We start with an 88-residue helical minibinder set against our target, an ACT domain-containing protein from unclassified Chloroflexota.

The target sequence: MAKQFVVQLENRPGELAHLAHAFAARGVNIQHVGCIGAGPLACMFVTTDDDAAARRILHGMGHEFIEGLPVIVEVEDRPGGLADVTAKLAAAGVNITGMLEVGRRPGVVDITFCVDDEAKARDALGLELEQPVGVGN

The starting design: NSKMEEIYQLLLQMLQAARNNDEDAAEELAYRLVEVGERAGVSEDNLMRKMIDVLYEYADDDPELFRKAYLSLKKHLRKAVARARARR

Backbone model:
Amino acid sequence: MAKQFVVQLENRPGELAHLAHAFAARGVNIQHVGCIGAGPLACMFVTTDDDAAARRILHGMGHEFIEGLPVIVEVEDRPGGLADVTAKLAAAGVNITGMLEVGRRPGVVDITFCVDDEAKARDALGLELEQPVGVGN
Amino acid sequence: NSKMEEIYQLLLQMLQAARNNDEDAAEELAYRLVEVGERAGVSEDNLMRKMIDVLYEYADDDPELFRKAYLSLKKHLRKAVARARARR
């Protein structure tokens, strides 16, 4: 499963364009992306087809970033669908640090969550636990 | 063309300045790069993209040099562009 990267950018013209160019120059495909600015900073959410190359590119361009396994949820596309999912995370004490819609089908919205505790989030939502890649953090 | 080759050679010199930790050289090269870029019709954004290409060609095996050179160019190019605009 592709790693989910959360990347800090400056909120200035050209910042995303430079990063997107760097991915393209290495033949790395951006699969899911979202980016939102708040004051002097922007936060970019990205998955790619090559985790190692993505990591190297982000480091090489001086970005602060975190990475983890995605927590992808099929949310019912109805009033209360998102409320139900987010209430389960809140009851488990899981903080949502970001989210992005990554797909939409009749009656269903696929949402990926950035959370402070991925295993607890999966447990609270009844999702299959992912095998950690390597030791530690 | 000769303007694009001059840009490429200046970017190589900026990489070398970063390798040597020579911030004074990097600053001077950035002023020259802006001048050549303006004559060639190459924007600040495109100069940054060309630096990425140069780094992939010459520094891809040295991640710390890559990072240092990229951030050095970014810093000095922004300052040089701002100064050039103030002079107009």

Every structure and every shift in binding here is computed by a model, not measured.

The binder meets the target with its third and fourth helices. Helix 3 lies along the target helix bearing H18, H21, A22, A25 and R26, and D60, in the binder's connecting loop, pairs with that R26. Helix 4 crosses the target from H59 to G62, then offers its own K74 and R78 to the target's E10 and E15. Each mutant is built on, and compared with, the best so far, which I'll call the working design.

## M48S and E64K

In the binder, M48 on helix 3 rests against target H18, and E64 on helix 4 hydrogen-bonds to target H59. With serine and lysine in their places, predicted affinity goes down sharply. The model cannot place this mutant reliably. Serine may leave H18 uncovered, but the charge reversal comes with it, so we can't separate the two. We keep the starting design.

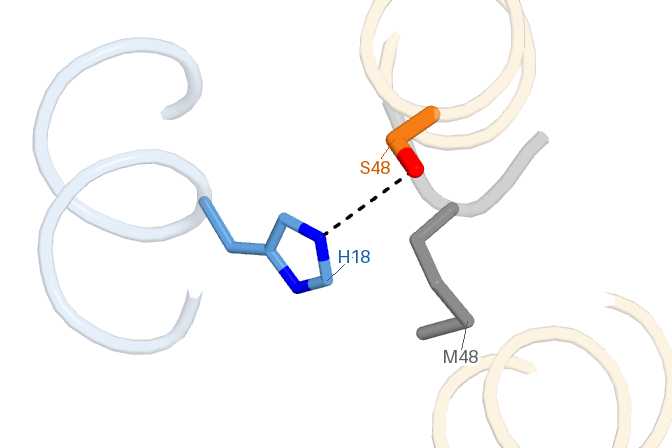
M48S beside target H18, with the old side chain in gray, the new one in orange and the target in blue. In every panel, a dashed line is a polar contact in that particular model; the description keeps to bonds found in a majority of the models.

## P63D

P63, early in binder helix 4, only grazes target H59. Make it aspartate, and the modelled hold on the target is firmer. D63 forms a salt bridge with target R56, which probably outweighs the loss of a hydrogen bond from binder Y56 to the backbone of target A22. P63D joins the working design.

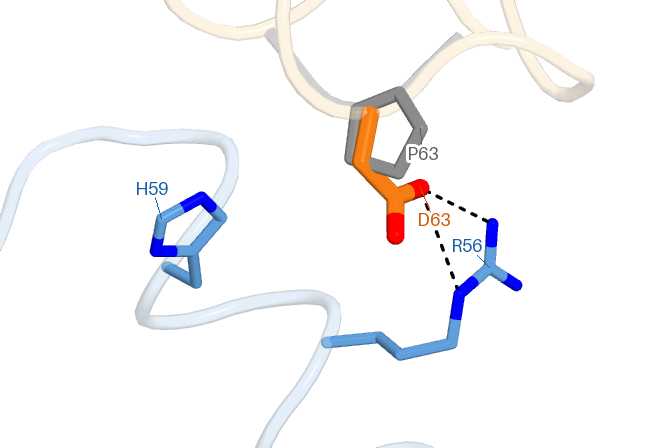
P63D with target R56 and H59.

## R49Y

R49, on binder helix 3, lies against target H21 and shares a backbone hydrogen bond with it. Honestly, the tyrosine mutant looks like a big step backward in the prediction. There is no dependable bound structure to inspect, though a broad, rigid ring may fit poorly beside that histidine.

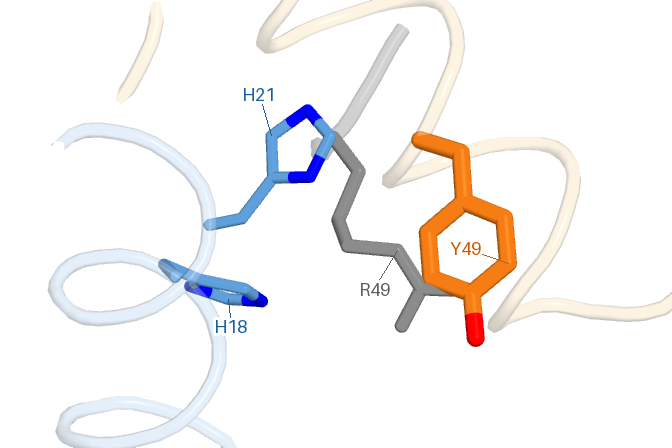
R49Y laid onto the earlier design's pose, near target H18 and H21.

## R78K

On binder helix 4, R78 forms salt bridges with target E10 and E15 while leaning on the like-charged target R12. With lysine here, predicted affinity goes down. K78 still pairs with E10 and sits against R12, but lets go of E15. Arginine's wide guanidinium group seems better able to span these carboxylates than lysine's compact amine.

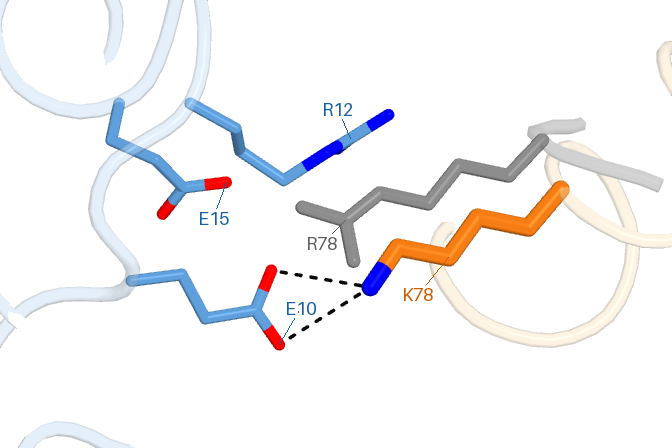
R78K among target E10, R12 and E15.

## Y56E and R67Q

Binder Y56, on helix 3, covers target A22, A25 and R26. Binder R67, on helix 4, lies over target H59, G60 and G62, hydrogen-bonding to the H59 backbone. With glutamate and glutamine there, the computed hold is far looser than the working design's. No convincing complex emerges. Both helices give up a large contacting side chain, and either loss could matter.

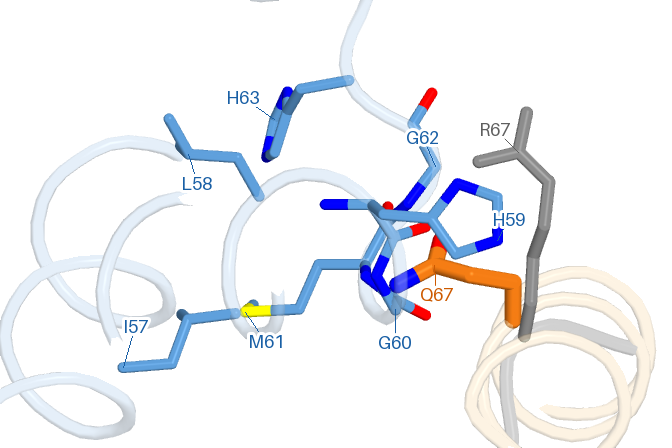
R67Q laid onto the earlier design's pose, along target I57 through H63.

## D45W

Now binder D45, on helix 3, which hydrogen-bonds to target H18, becomes tryptophan. In the model, this looks like a serious setback. The ring rests on target G14 and H18, with a backbone hydrogen bond to H18, and binder Y56 regains its bond to target A22. But binder R49 and E64 lose their hydrogen bonds to target H21 and H59, and binder R67 leaves target G62. Making room for the ring apparently disturbs the wider interface.

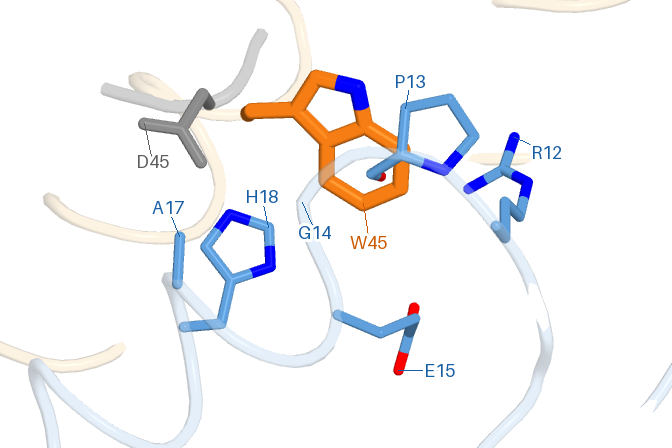
D45W near target residues including G14 and H18.

## D53I

D53, further along binder helix 3, hydrogen-bonds to target H21. Predicted affinity for the isoleucine mutant falls. I53 hardly reaches target H21 or A25, and although binder Y56 recovers its bond to the target A22 backbone, that seems too little compensation for losing a polar partner for the histidine.

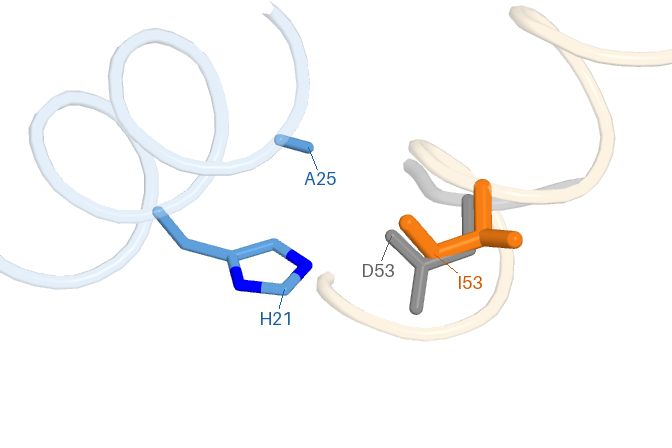
D53I with target H21 and A25.

## Y70D

Y70, on binder helix 4, sits against target M61. Change it to aspartate, and the expected hold is much looser. The model finds no trustworthy placement. Aromatic rings are good partners for methionine, and a short, charged side chain is probably costly to bury there.

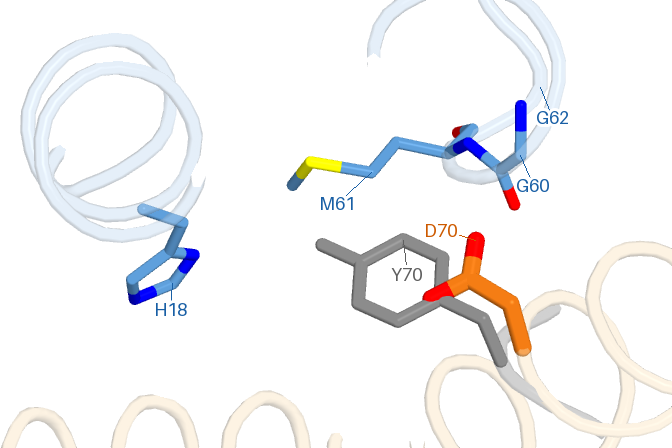
Y70D laid onto the earlier design's pose, near target H18, G60, M61 and G62.

## D45F and F66W

This mutant replaces binder D45, the partner of target H18, and enlarges binder F66, which lies on target G60 from helix 4. Frankly, the prediction looks like a long step backward. The bound arrangement is uncertain, and while added bulk could crowd either site, we can't say which is responsible.

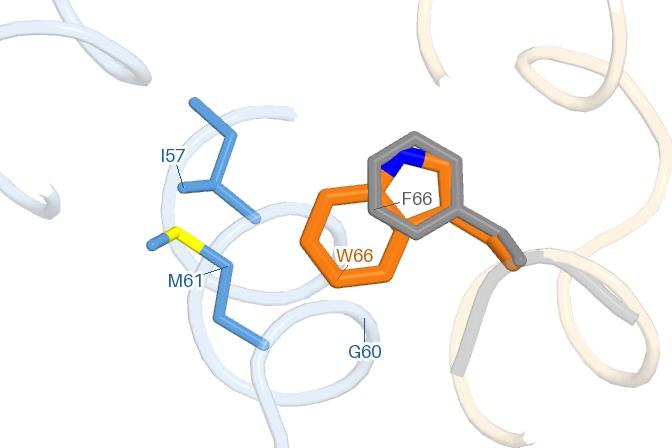
F66W laid onto the earlier design's pose, near target I57, G60 and M61.

## M14Q and R49F

Binder M14, on helix 1, has no lasting contact with the target, while binder R49 lies against target H21. With glutamine and phenylalanine in their places, predicted affinity drops steeply, and the model again settles on no clear complex. The echo of R49Y suggests trouble with rings at 49, though M14Q might also unsettle the binder's own fold.

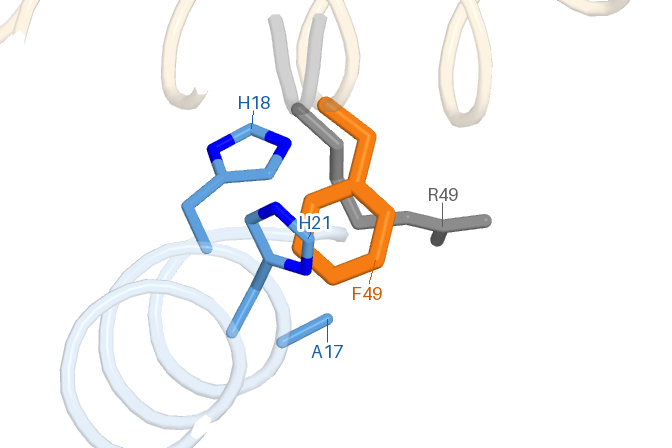
R49F laid onto the earlier design's pose, near target A17, H18 and H21.

## Y56E

Here Y56E comes alone, replacing the binder ring that covers target A22, A25 and R26. Judged against the working design, the modelled hold is looser. E56 lies along R26 and forms a salt bridge with it, but leaves the alanines. Binder D60 also loses a salt bridge to target R56, and binder R67 slips off target G62. Nonpolar cover seems worth more here than the new charge pair. The drop is milder than with R67Q included, which suggests that change did its own damage.

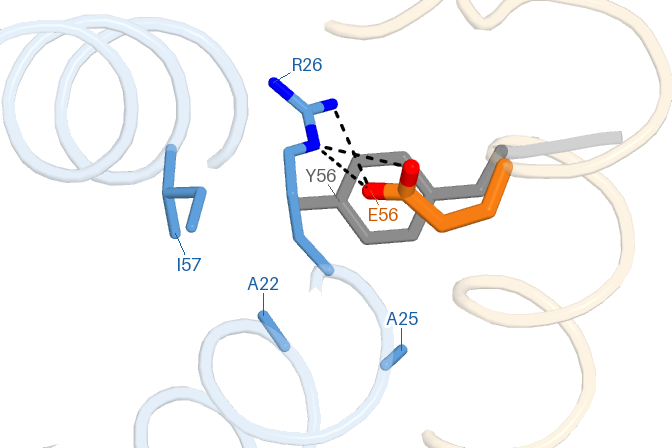
Y56E with target A22, A25, R26 and I57.

## E64V and F66Y

Both changes are on binder helix 4, where E64 hydrogen-bonds to target H59 and F66 touches target G60. Honestly, this mutant looks like a wash in the model. Y66 stays on G60, V64 makes no sustained contact, and binder Y56 and R67 come away from target A22 and G62, respectively. These losses may be cheap, or the changes may offset each other.

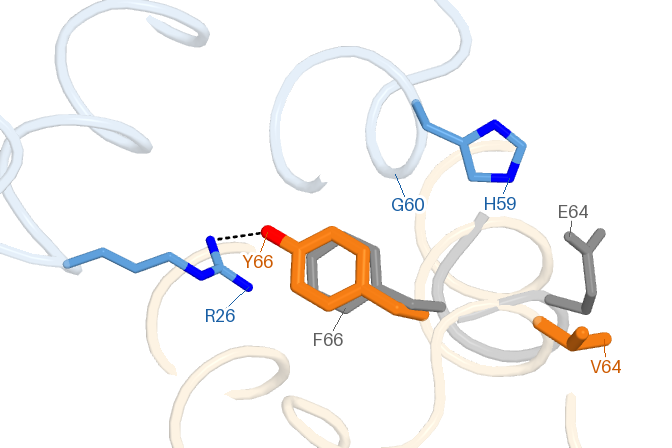
F66Y and E64V with target R26, H59 and G60.

## E64Y

This time only binder E64, the partner of target H59, changes. Predicted affinity stays about the same, although Y64 has no regular contact with the target. That hydrogen bond therefore seems dispensable. Looking back, it casts some suspicion on M48S in our first mutant, though lysine at 64 could have had a cost of its own. The working design still carries only P63D.

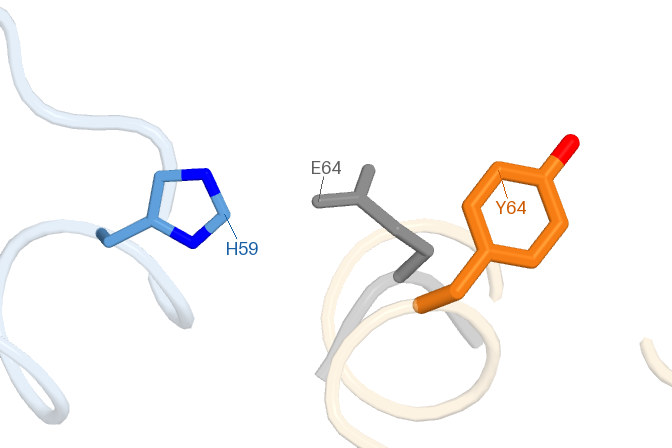
E64Y beside target H59.

## R49I

We return to binder R49, which rests on target H21, and put in isoleucine. The predicted hold is firmer. I49 stays against H21 without the backbone hydrogen bond, and binder E44 picks up a salt bridge with target R12. A compact aliphatic side chain may fit where the rings did not, and the new bridge may help too. R49I is carried forward.

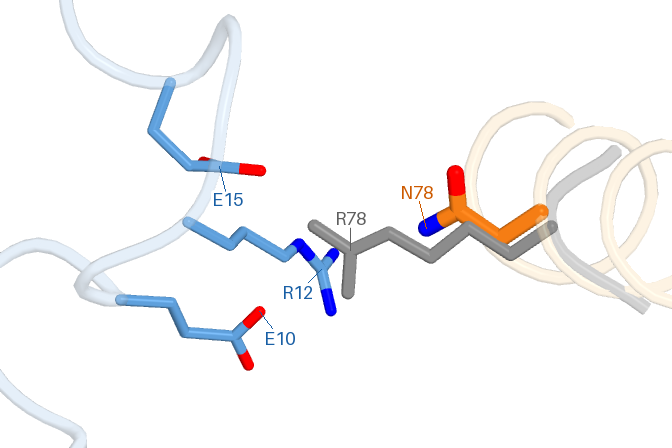
R49I with target H18 and H21.

## Q16E

Q16, on binder helix 1, makes no consistent contact with the target. The glutamate mutant looks like a draw in the prediction. E16 stays out of the interface as well, so its charge is presumably too remote to matter, and we keep Q16.

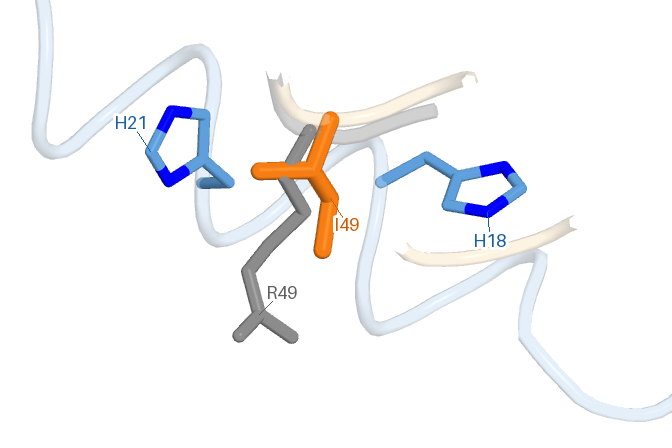
Q16E, with no target residue close enough to draw.

## R32E and Y56V

Binder R32, on helix 2, has no stable target contact, while binder Y56 spreads over target A22, A25 and R26. With glutamate and valine there, predicted affinity goes up. E32 remains off the interface, V56 touches A25 and R26 but not A22, and the bridge from binder E44 to target R12 disappears. These contacts don't explain the gain. Valine may preserve enough nonpolar cover, or the charge reversal may help from afar, but neither is tested alone. Both enter the working design.

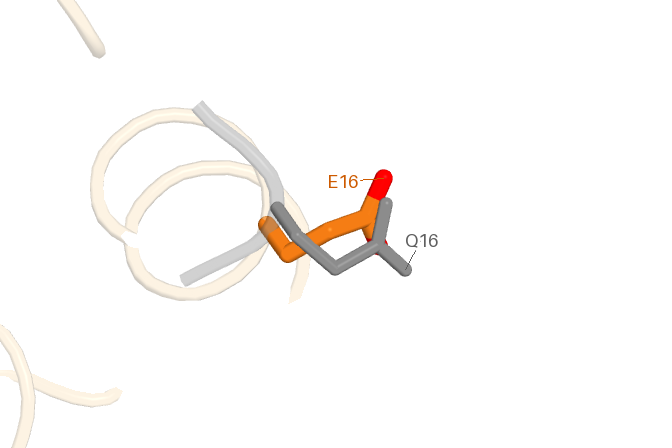
Q16E, with no target residue close enough to draw.



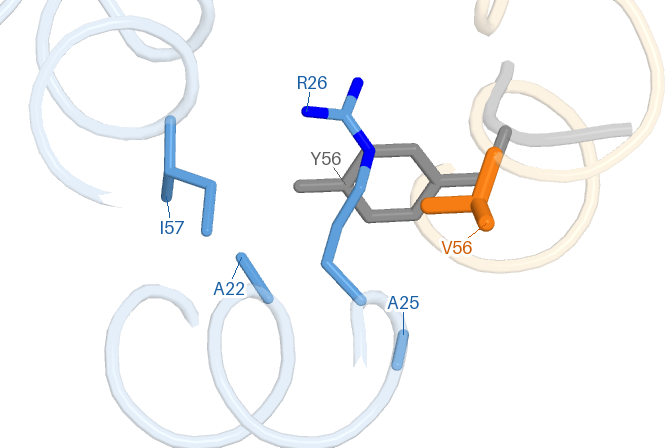
Y56V with target A22, A25, R26 and I57.

## D45E

Binder D45 hydrogen-bonds to target H18, and glutamate keeps its charge while adding a methylene. In the model, this looks like a step backward. E45 merely brushes target P13, G14 and H18, the hydrogen bond is gone, and binder L71 lifts off target G62. Aspartate's shorter reach seems to suit this spot, so D45 stays.

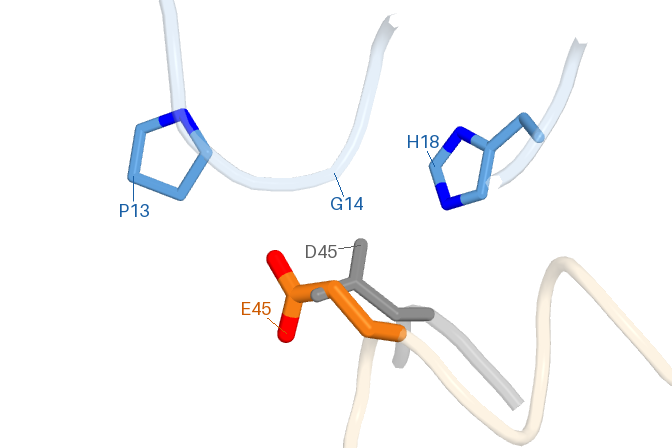
D45E with target P13, G14 and H18.

## The resulting design

The best design carries R32E, R49I, Y56V and P63D. It is predicted to bind far better than the starting design, and its interface is modelled with confidence.

Its sequence: NSKMEEIYQLLLQMLQAARNNDEDAAEELAYELVEVGERAGVSEDNLMIKMIDVLVEYADDDDELFRKAYLSLKKHLRKAVARARARR

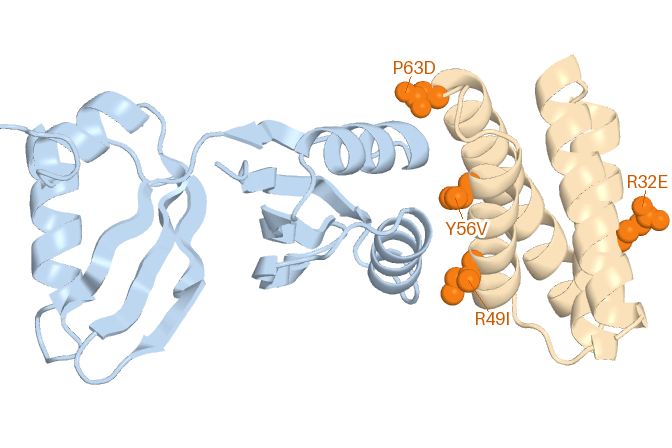
The whole final complex, with the target in pale blue, the binder in pale orange and the side chains that differ from the start as orange spheres.

So what does this target want? On binder helix 3, the predictions favor aspartates at 45 and 53 to hydrogen-bond with target H18 and H21, and nonpolar side chains between them: M48, I49 and the untested I52. Position 56 seems to want nonpolar cover for target A25 and R26, with valine serving in the company of R32E.

On binder helix 4, they favor aspartate at 63 facing target R56, arginine at 67 along target H59 and G60, tyrosine at 70 on target M61, and arginine at 78, which joins binder K74 in engaging target E10 and E15. Position 64 is more forgiving.

They argue against aromatic rings at binder positions 45 and 49, a longer acid at 45, acids at 56 and 70, and trading away the polar group at 53 or the guanidinium at 78. Even a change that keeps the charge can lower predicted affinity when the shape no longer fits.